# Fitting a nanobody to a Streptomyces DUF6083 protein

How does a binder grip a surface that mixes small nonpolar patches with charged side chains and exposed backbone? Nonpolar groups need a close fit, while polar groups need partners to replace the water they lose. This site, on a DUF6083 domain-containing protein from an unclassified Streptomyces, poses both problems across strands, a helix and loops.

Target: MTTTAVAVAGTYSEDATCPSCGLPGELWTTPTDEHVLLESNDPAAPLRVGAVPGPYRWIIMGHRAHPAPEAADLTAVCHVSHAAVCPRMPLGSVPPSLLRRRRLNEARYECARLTCDANE

Starting nanobody: QVQLVESGGGLVQPGRSLRLSCAASGYTLKYAIMAWYRQAPGKQRELVASILFDGSTNYADSVKGRFTISRDNGKNTVYLQMNSLKPEDTAVYYCNVRFKNYWGQGTQVTVSS

All structures and binding outcomes here are computed predictions, with nothing measured. Numbering is sequential along each chain and follows no antibody scheme. Every substitution is in the binder, and each candidate is built from and compared with the current lead, initially the starting nanobody.

## CDR1 and CDR3 against the target's strands

Does Ile33Thr improve binding to the target?

Prediction: No, it is a large regression. Ile33, in CDR1, packs against the target's Gly22 and Ala112, and with threonine no reliable complex emerges. Such small residues leave a surface that a nonpolar side chain can approach closely, and the shorter, more polar threonine probably covers it poorly.

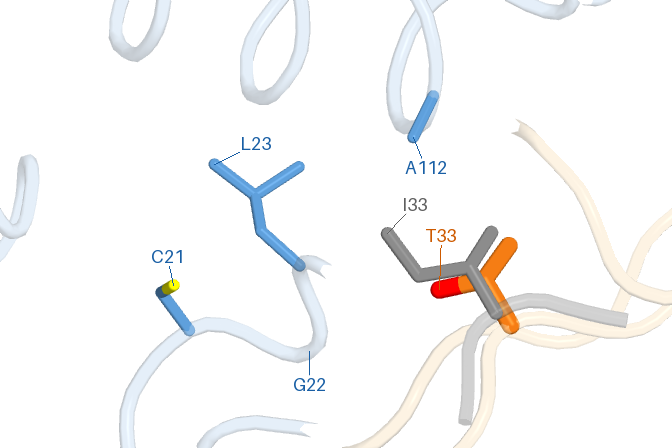
Ile33Thr near Gly22 and Ala112, with the old side chain gray, the new one orange and target residues blue. These views use one predicted model apiece and draw its polar contacts as dashes; only those that persist from model to model count as bonds in the text.

Would Tyr102His hurt how this binder sticks to the target?

Prediction: Yes, badly. Tyr102, in CDR3, packs against the target's Asp15 and hydrogen-bonds to it. Histidine has a shorter reach, but the candidate's placement is too uncertain to show whether that is the cause.

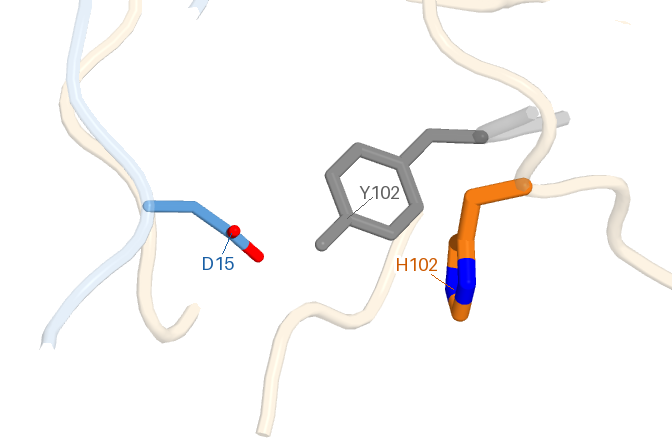
Tyr102His beside the target's Asp15.

A replacement must be at least as good as the current lead. Does Phe99Trp clear that bar?

Prediction: No, it falls far short. Phe99, in CDR3, nestles among the target's Leu23, Pro24, Arg108, Ala112 and Asn119, and its backbone hydrogen-bonds to Asn119. Tryptophan gives no dependable binding geometry, perhaps because its double ring is too bulky.

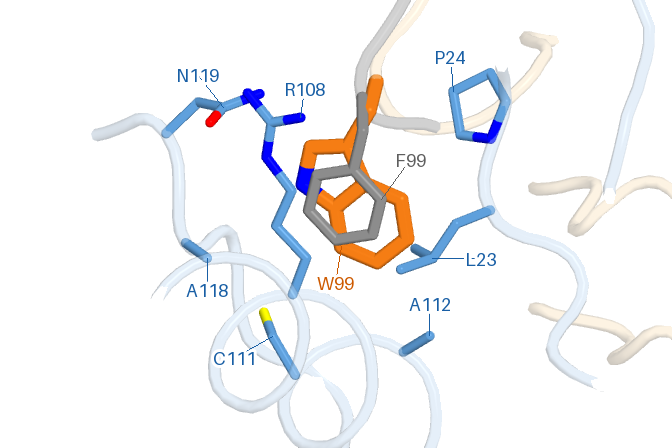
Phe99Trp among the target's Leu23, Pro24, Arg108 and Asn119.

With Ile33Met and Phe99Val, does the nanobody bind more tightly or more loosely?

Prediction: Much more loosely. The model cannot settle on a complex. Both new residues are nonpolar, which suggests that shape matters too, though the blame cannot be divided between them.

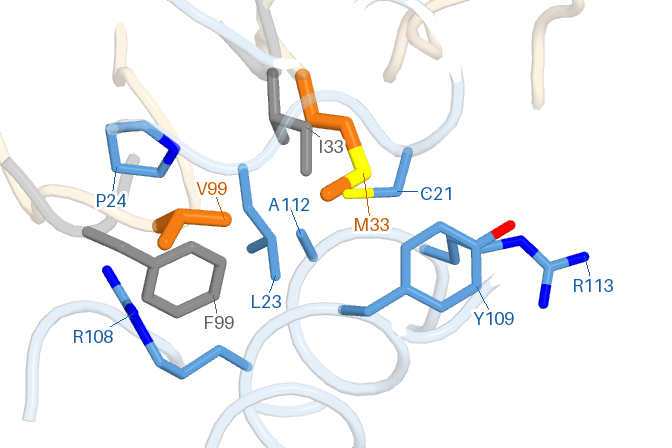
Ile33Met and Phe99Val near the target's Leu23, Pro24 and Ala112.

Is Asn96Asp deleterious to binding?

Prediction: Yes, severely. Asn96, in CDR3, only grazes the target's Asn119, yet aspartate leaves the docking unresolved. It trades a hydrogen-bond donor for a negative charge, which may be costly to bury here.

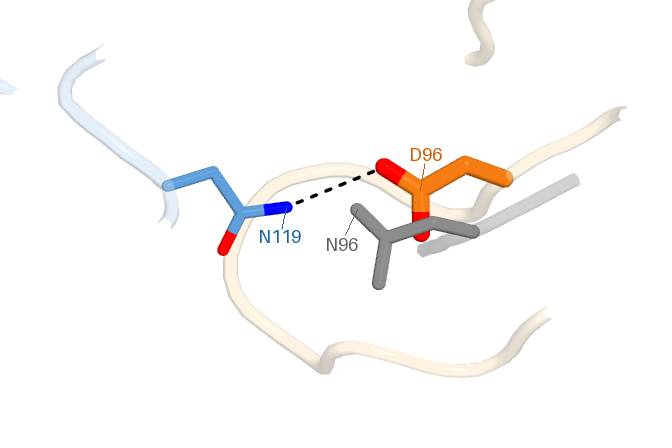
Asn96Asp beside the target's Asn119.

## CDR2 and the interface rim

Is complex formation favoured or disfavoured by Phe53Gly with Tyr102Val?

Prediction: Favoured, and this candidate becomes the current lead. Phe53, in CDR2, lies against the target's Ser20, Cys21, Gly22 and Tyr109, while Tyr102 holds Asp15. Neither replacement keeps a lasting contact. Instead, the binder's Val2 meets Asp15, Asn96 hydrogen-bonds to Asn119, and Asn58 shifts its packing from Thr115 to Leu114.

Removing bulk may let the binder settle better, but neither substitution can be credited alone. The Tyr102 hydrogen bond is dispensable here, so its loss may not explain the histidine result.

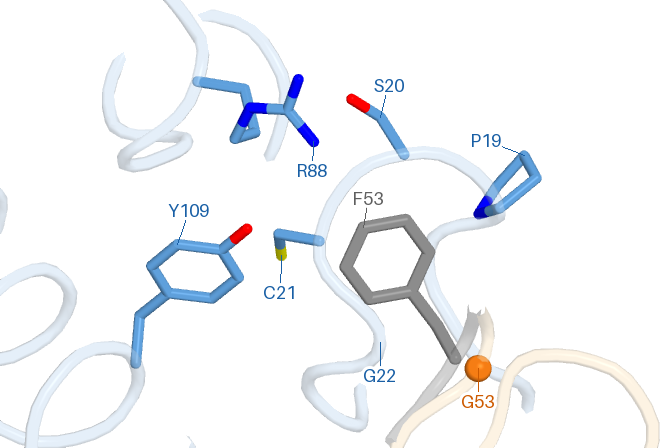
Phe53Gly near the target's Ser20, Cys21, Gly22 and Tyr109.

Does Asn58Tyr represent an improvement in binding?

Prediction: No, a regression. Asn58, in CDR2, hydrogen-bonds to the backbone of the target's Ala112 and Arg113. Tyrosine rests on Arg113 and Leu114 but makes neither bond, and the binder's Leu47, Asn96 and Arg98 each lose a hydrogen bond too. A compact amide seems better suited to this exposed helix end.

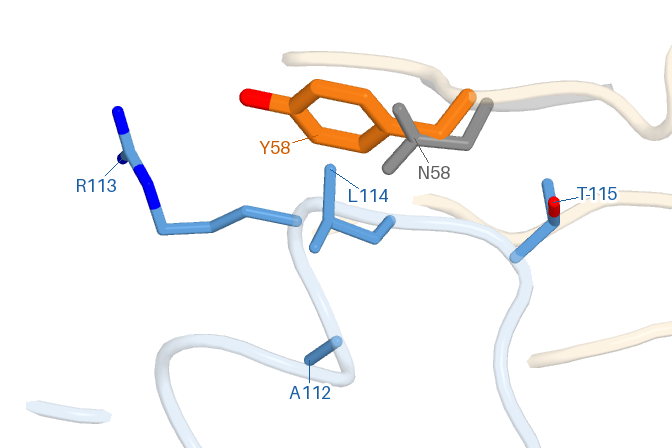
Asn58Tyr beside the target's Ala112, Arg113 and Leu114.

Would Ser50Gly hurt the binder's hold on the target?

Prediction: No, it should help, and the current lead now carries it. Ser50, in CDR2, just brushes the target's Ala112, and glycine makes no persistent contact. Hydrogen bonds from the binder's Leu47 to Asp117 and Asn58 to Arg113 also disappear. Relief of crowding is possible, but the contacts do not explain the gain.

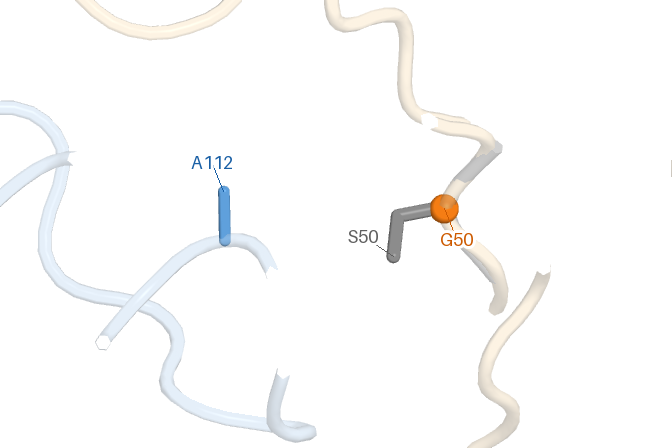
Ser50Gly opposite the target's Ala112.

## The nonpolar centre and its neighbours

Does Phe99Val on its own at least match the current lead?

Prediction: No, it falls well below. The Phe99 ring, now also touching the target's Cys111, bridges strand and helix. No credible complex forms with valine, which is probably too short to span the gap.

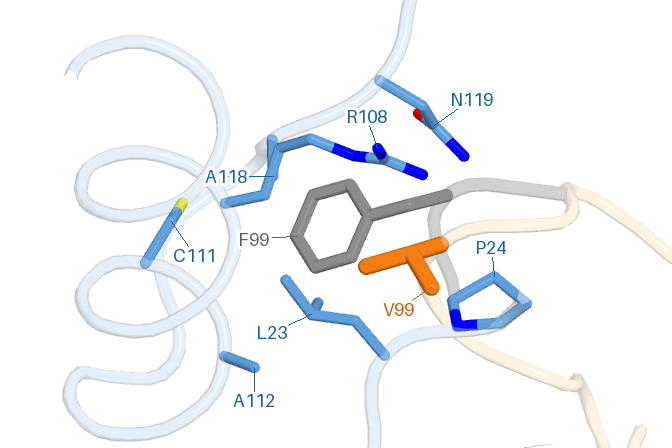
Phe99Val among the target's Leu23, Pro24, Arg108 and Cys111.

Do Ile33Val and Phe99Arg together tighten or loosen binding?

Prediction: They loosen it greatly. The binder finds no well-defined position. Valine trims the side chain covering the target's Gly22 and Ala112, while arginine brings positive charge to a largely nonpolar pocket bordered by Arg108. Either could be responsible.

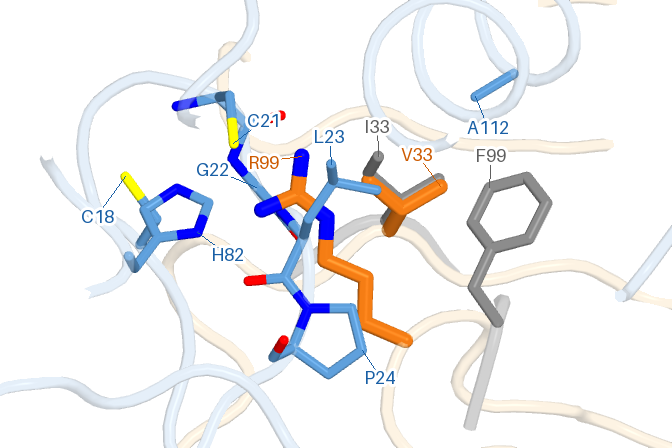
Ile33Val and Phe99Arg, overlaid on the earlier design's pose, near the target's Gly22, Leu23, Pro24 and Ala112.

Is Tyr31Ile with Ile33Leu deleterious to binding?

Prediction: Yes, strongly. Tyr31, in CDR1, lies against the target's Pro19, and the candidate has no trustworthy docking mode. Losing a ring that suits proline may matter, as may leucine's different branching at position 33.

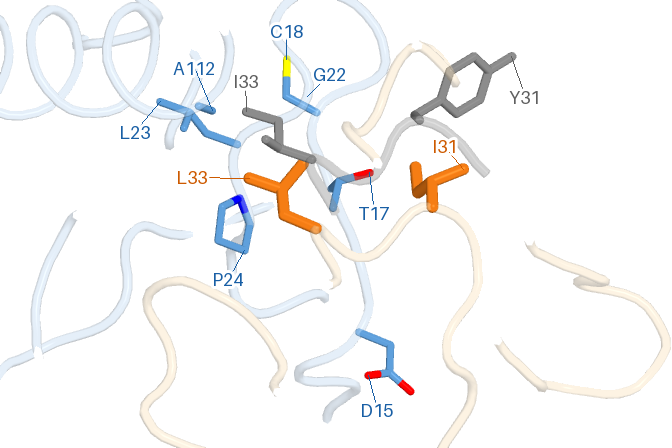
Tyr31Ile and Ile33Leu near the target's Thr17, Cys18, Gly22 and Ala112.

Is complex formation favoured by Ile33Ala with Phe99Pro?

Prediction: It is heavily disfavoured. No convincing arrangement remains. Both side chains facing the target's Ala112 shrink, and proline also constrains the CDR3 backbone where it bonds to Asn119. These effects cannot be separated.

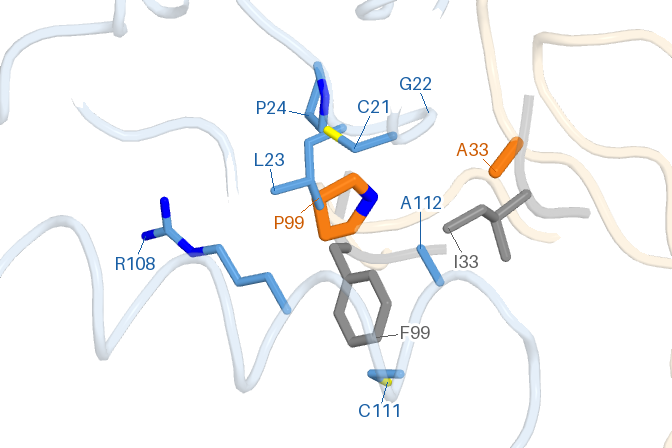
Ile33Ala and Phe99Pro near the target's Gly22, Leu23, Pro24 and Ala112.

Does Ile33Ala with Arg98Pro improve binding?

Prediction: No, it is a major step back. Arg98, in CDR3, hydrogen-bonds to the backbone of the target's Cys116 and Ala118, which proline has no donor to do. The complex becomes uncertain, though the smaller residue at 33 could also account for that.

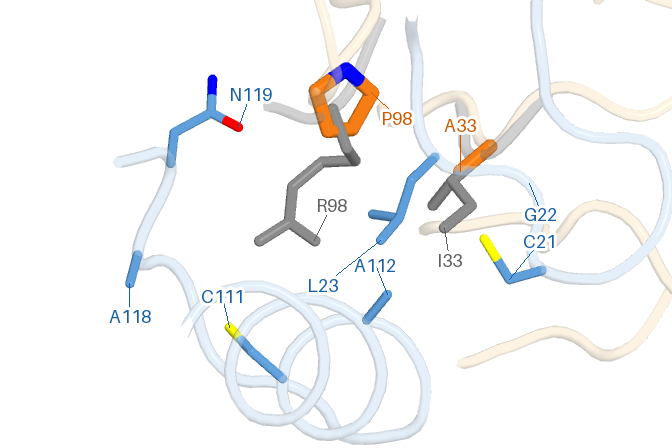
Ile33Ala and Arg98Pro, overlaid on the earlier design's pose, near the target's Gly22, Ala112 and Ala118.

## Contacts with the target's loops and helix

Would Tyr31Phe hurt binding?

Prediction: No, likely no real effect, and the current lead stays. Phenylalanine packs on the target's Pro19 as tyrosine does, so the hydroxyl appears unnecessary. Elsewhere, the binder's Leu47 regains its backbone bond to Asp117, while Phe99 loses touch with Ala112.

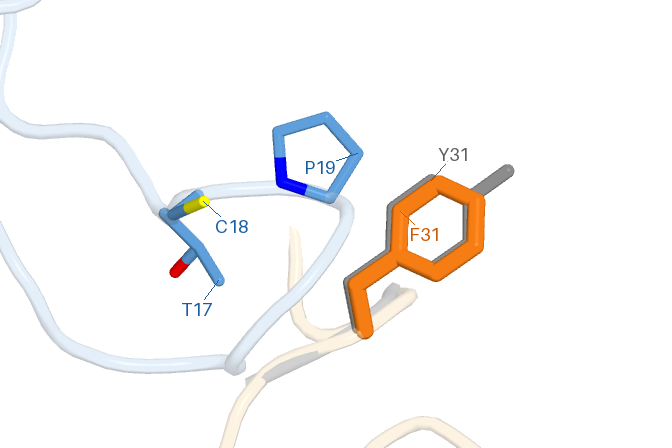
Tyr31Phe beside the target's Pro19.

Is a candidate with Ile33Ala and Leu52Gly at least as good as the current lead?

Prediction: No, it is far weaker. Ala33 forms a backbone hydrogen bond with the target's Gly22 in place of isoleucine's packing. In CDR2, Gly52 gives up leucine's contact with Arg113 and only skims Ala112.

New contacts appear, including a salt bridge from the binder's Asp54 to Arg113, but Asn96 and Arg98 lose their bonds to Asn119 and Ala118. The additions apparently cannot repay these losses.

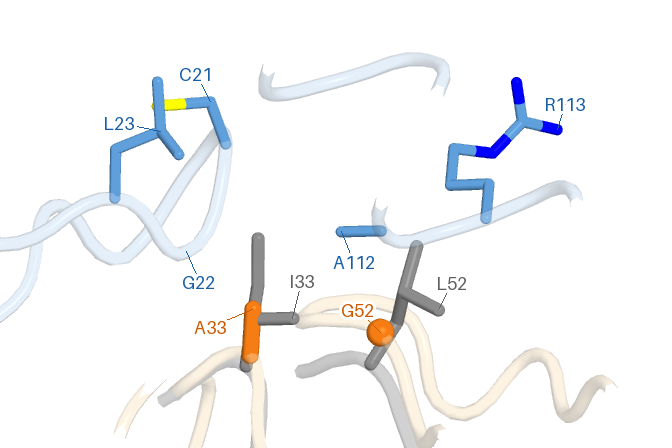
Ile33Ala and Leu52Gly near the target's Gly22, Ala112 and Arg113.

With Leu52Phe and Tyr59Thr, is the target held more tightly or more loosely?

Prediction: More loosely. Phe52 adds the target's Ala112 to the Arg113 contact, while CDR2 position 59 stays marginal to Thr115. The binder's Leu47 regains its bond to Asp117, but Asn58 leaves Leu114. The ring may crowd the helix, though the contacts do not single out either substitution.

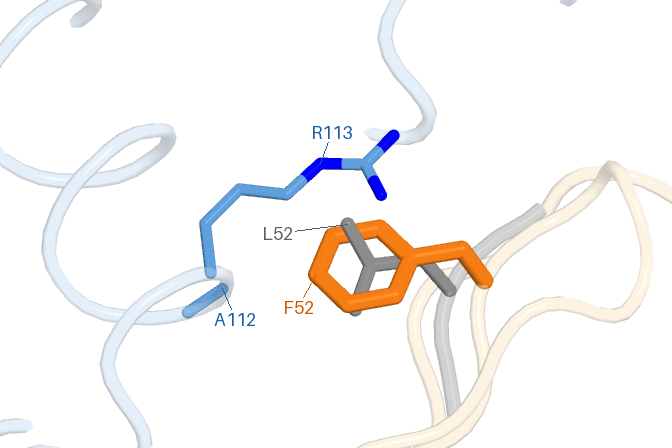
Leu52Phe beside the target's Ala112 and Arg113.

Is Phe99Lys deleterious to binding?

Prediction: Yes, very much so. The model yields no assured fit. A flexible, charged chain is probably a poor replacement for a flat ring against the target's Leu23, Pro24 and Cys111.

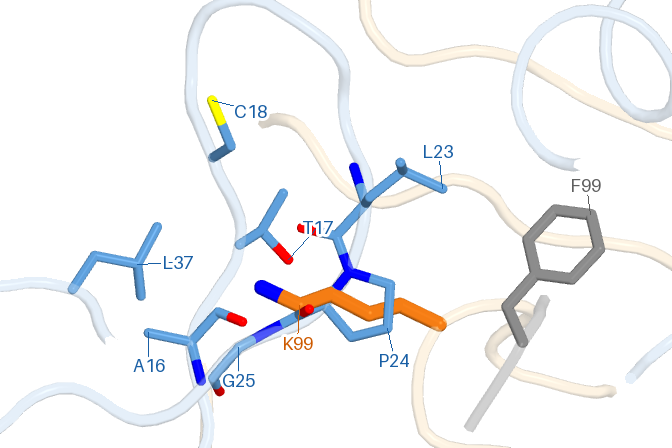
Phe99Lys, overlaid on the earlier design's pose, near the target's Leu23 and Pro24.

Is complex formation favoured or disfavoured by Tyr59Phe with Phe99Tyr?

Prediction: Neither; it is about the same, and the current lead stays. Tyr99 keeps the ring's contacts with the target's Leu23, Pro24, Arg108 and Asn119. It loses Cys111 and Ala112 but hydrogen-bonds to the Arg108 backbone, while Phe59 gains a backbone bond to Thr115. The pocket seems to accept a six-membered ring whose hydroxyl finds a partner.

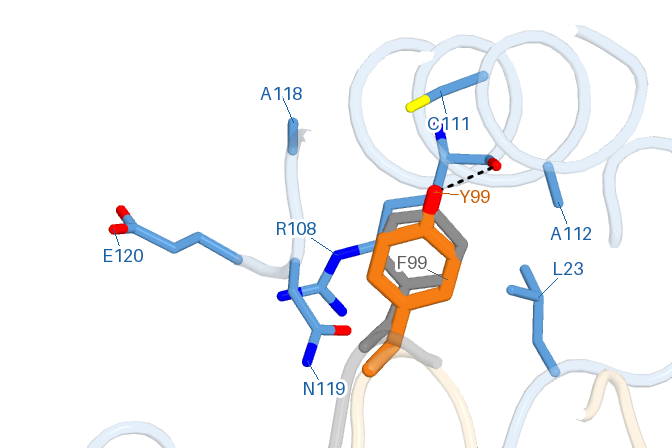
Phe99Tyr among the target's Leu23, Arg108 and Asn119.

Does Ile33Phe with Asn96Glu represent an improvement in binding?

Prediction: No, a steep decline. The docking is again unreliable. Phenylalanine may overfill the space by the target's Gly22 and Ala112, and glutamate replaces the amide bonded to Asn119 with a charge. This echoes Asn96Asp, but either substitution could be at fault.

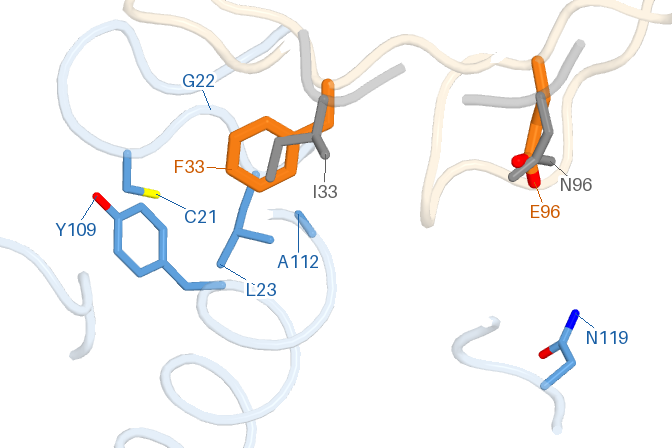
Ile33Phe and Asn96Glu near the target's Gly22, Ala112 and Asn119.

## What this target wants from a binder

The best design carries Ser50Gly, Phe53Gly and Tyr102Val. It has a confidently modelled interface and is predicted to bind far better than the starting nanobody.

Final nanobody: QVQLVESGGGLVQPGRSLRLSCAASGYTLKYAIMAWYRQAPGKQRELVAGILGDGSTNYADSVKGRFTISRDNGKNTVYLQMNSLKPEDTAVYYCNVRFKNVWGQGTQVTVSS

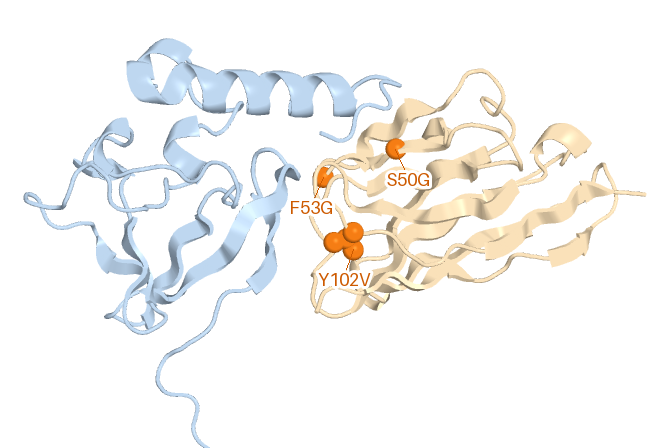
The final complex, with the target pale blue, the binder pale orange and side chains that differ from the start as orange spheres.

At the centre, the predictions favour a six-membered aromatic ring at binder position 99, between the target's Leu23, Pro24 and helix. They also favour isoleucine at 33, over Gly22 and Ala112. Every candidate that changes it fares much worse, although only threonine is tested alone.

Around this core, they favour keeping the binder's Asn58 and Arg98 for bonds to target backbone, Asn96 for Asn119, Leu52 against Arg113, and tyrosine or phenylalanine at 31 against Pro19. The binder's Tyr27 bonds to Ala16 and Thr17, Lys100 pairs with Asp15, and Leu47 packs on Thr115 and Asp117, but these three go untested.

At the rim, they favour less bulk: glycine at 50, and glycine at 53 together with valine at 102. They argue against a negative charge at 96, tyrosine at 58, histidine at 102, and a small, charged or oversized side chain at 99.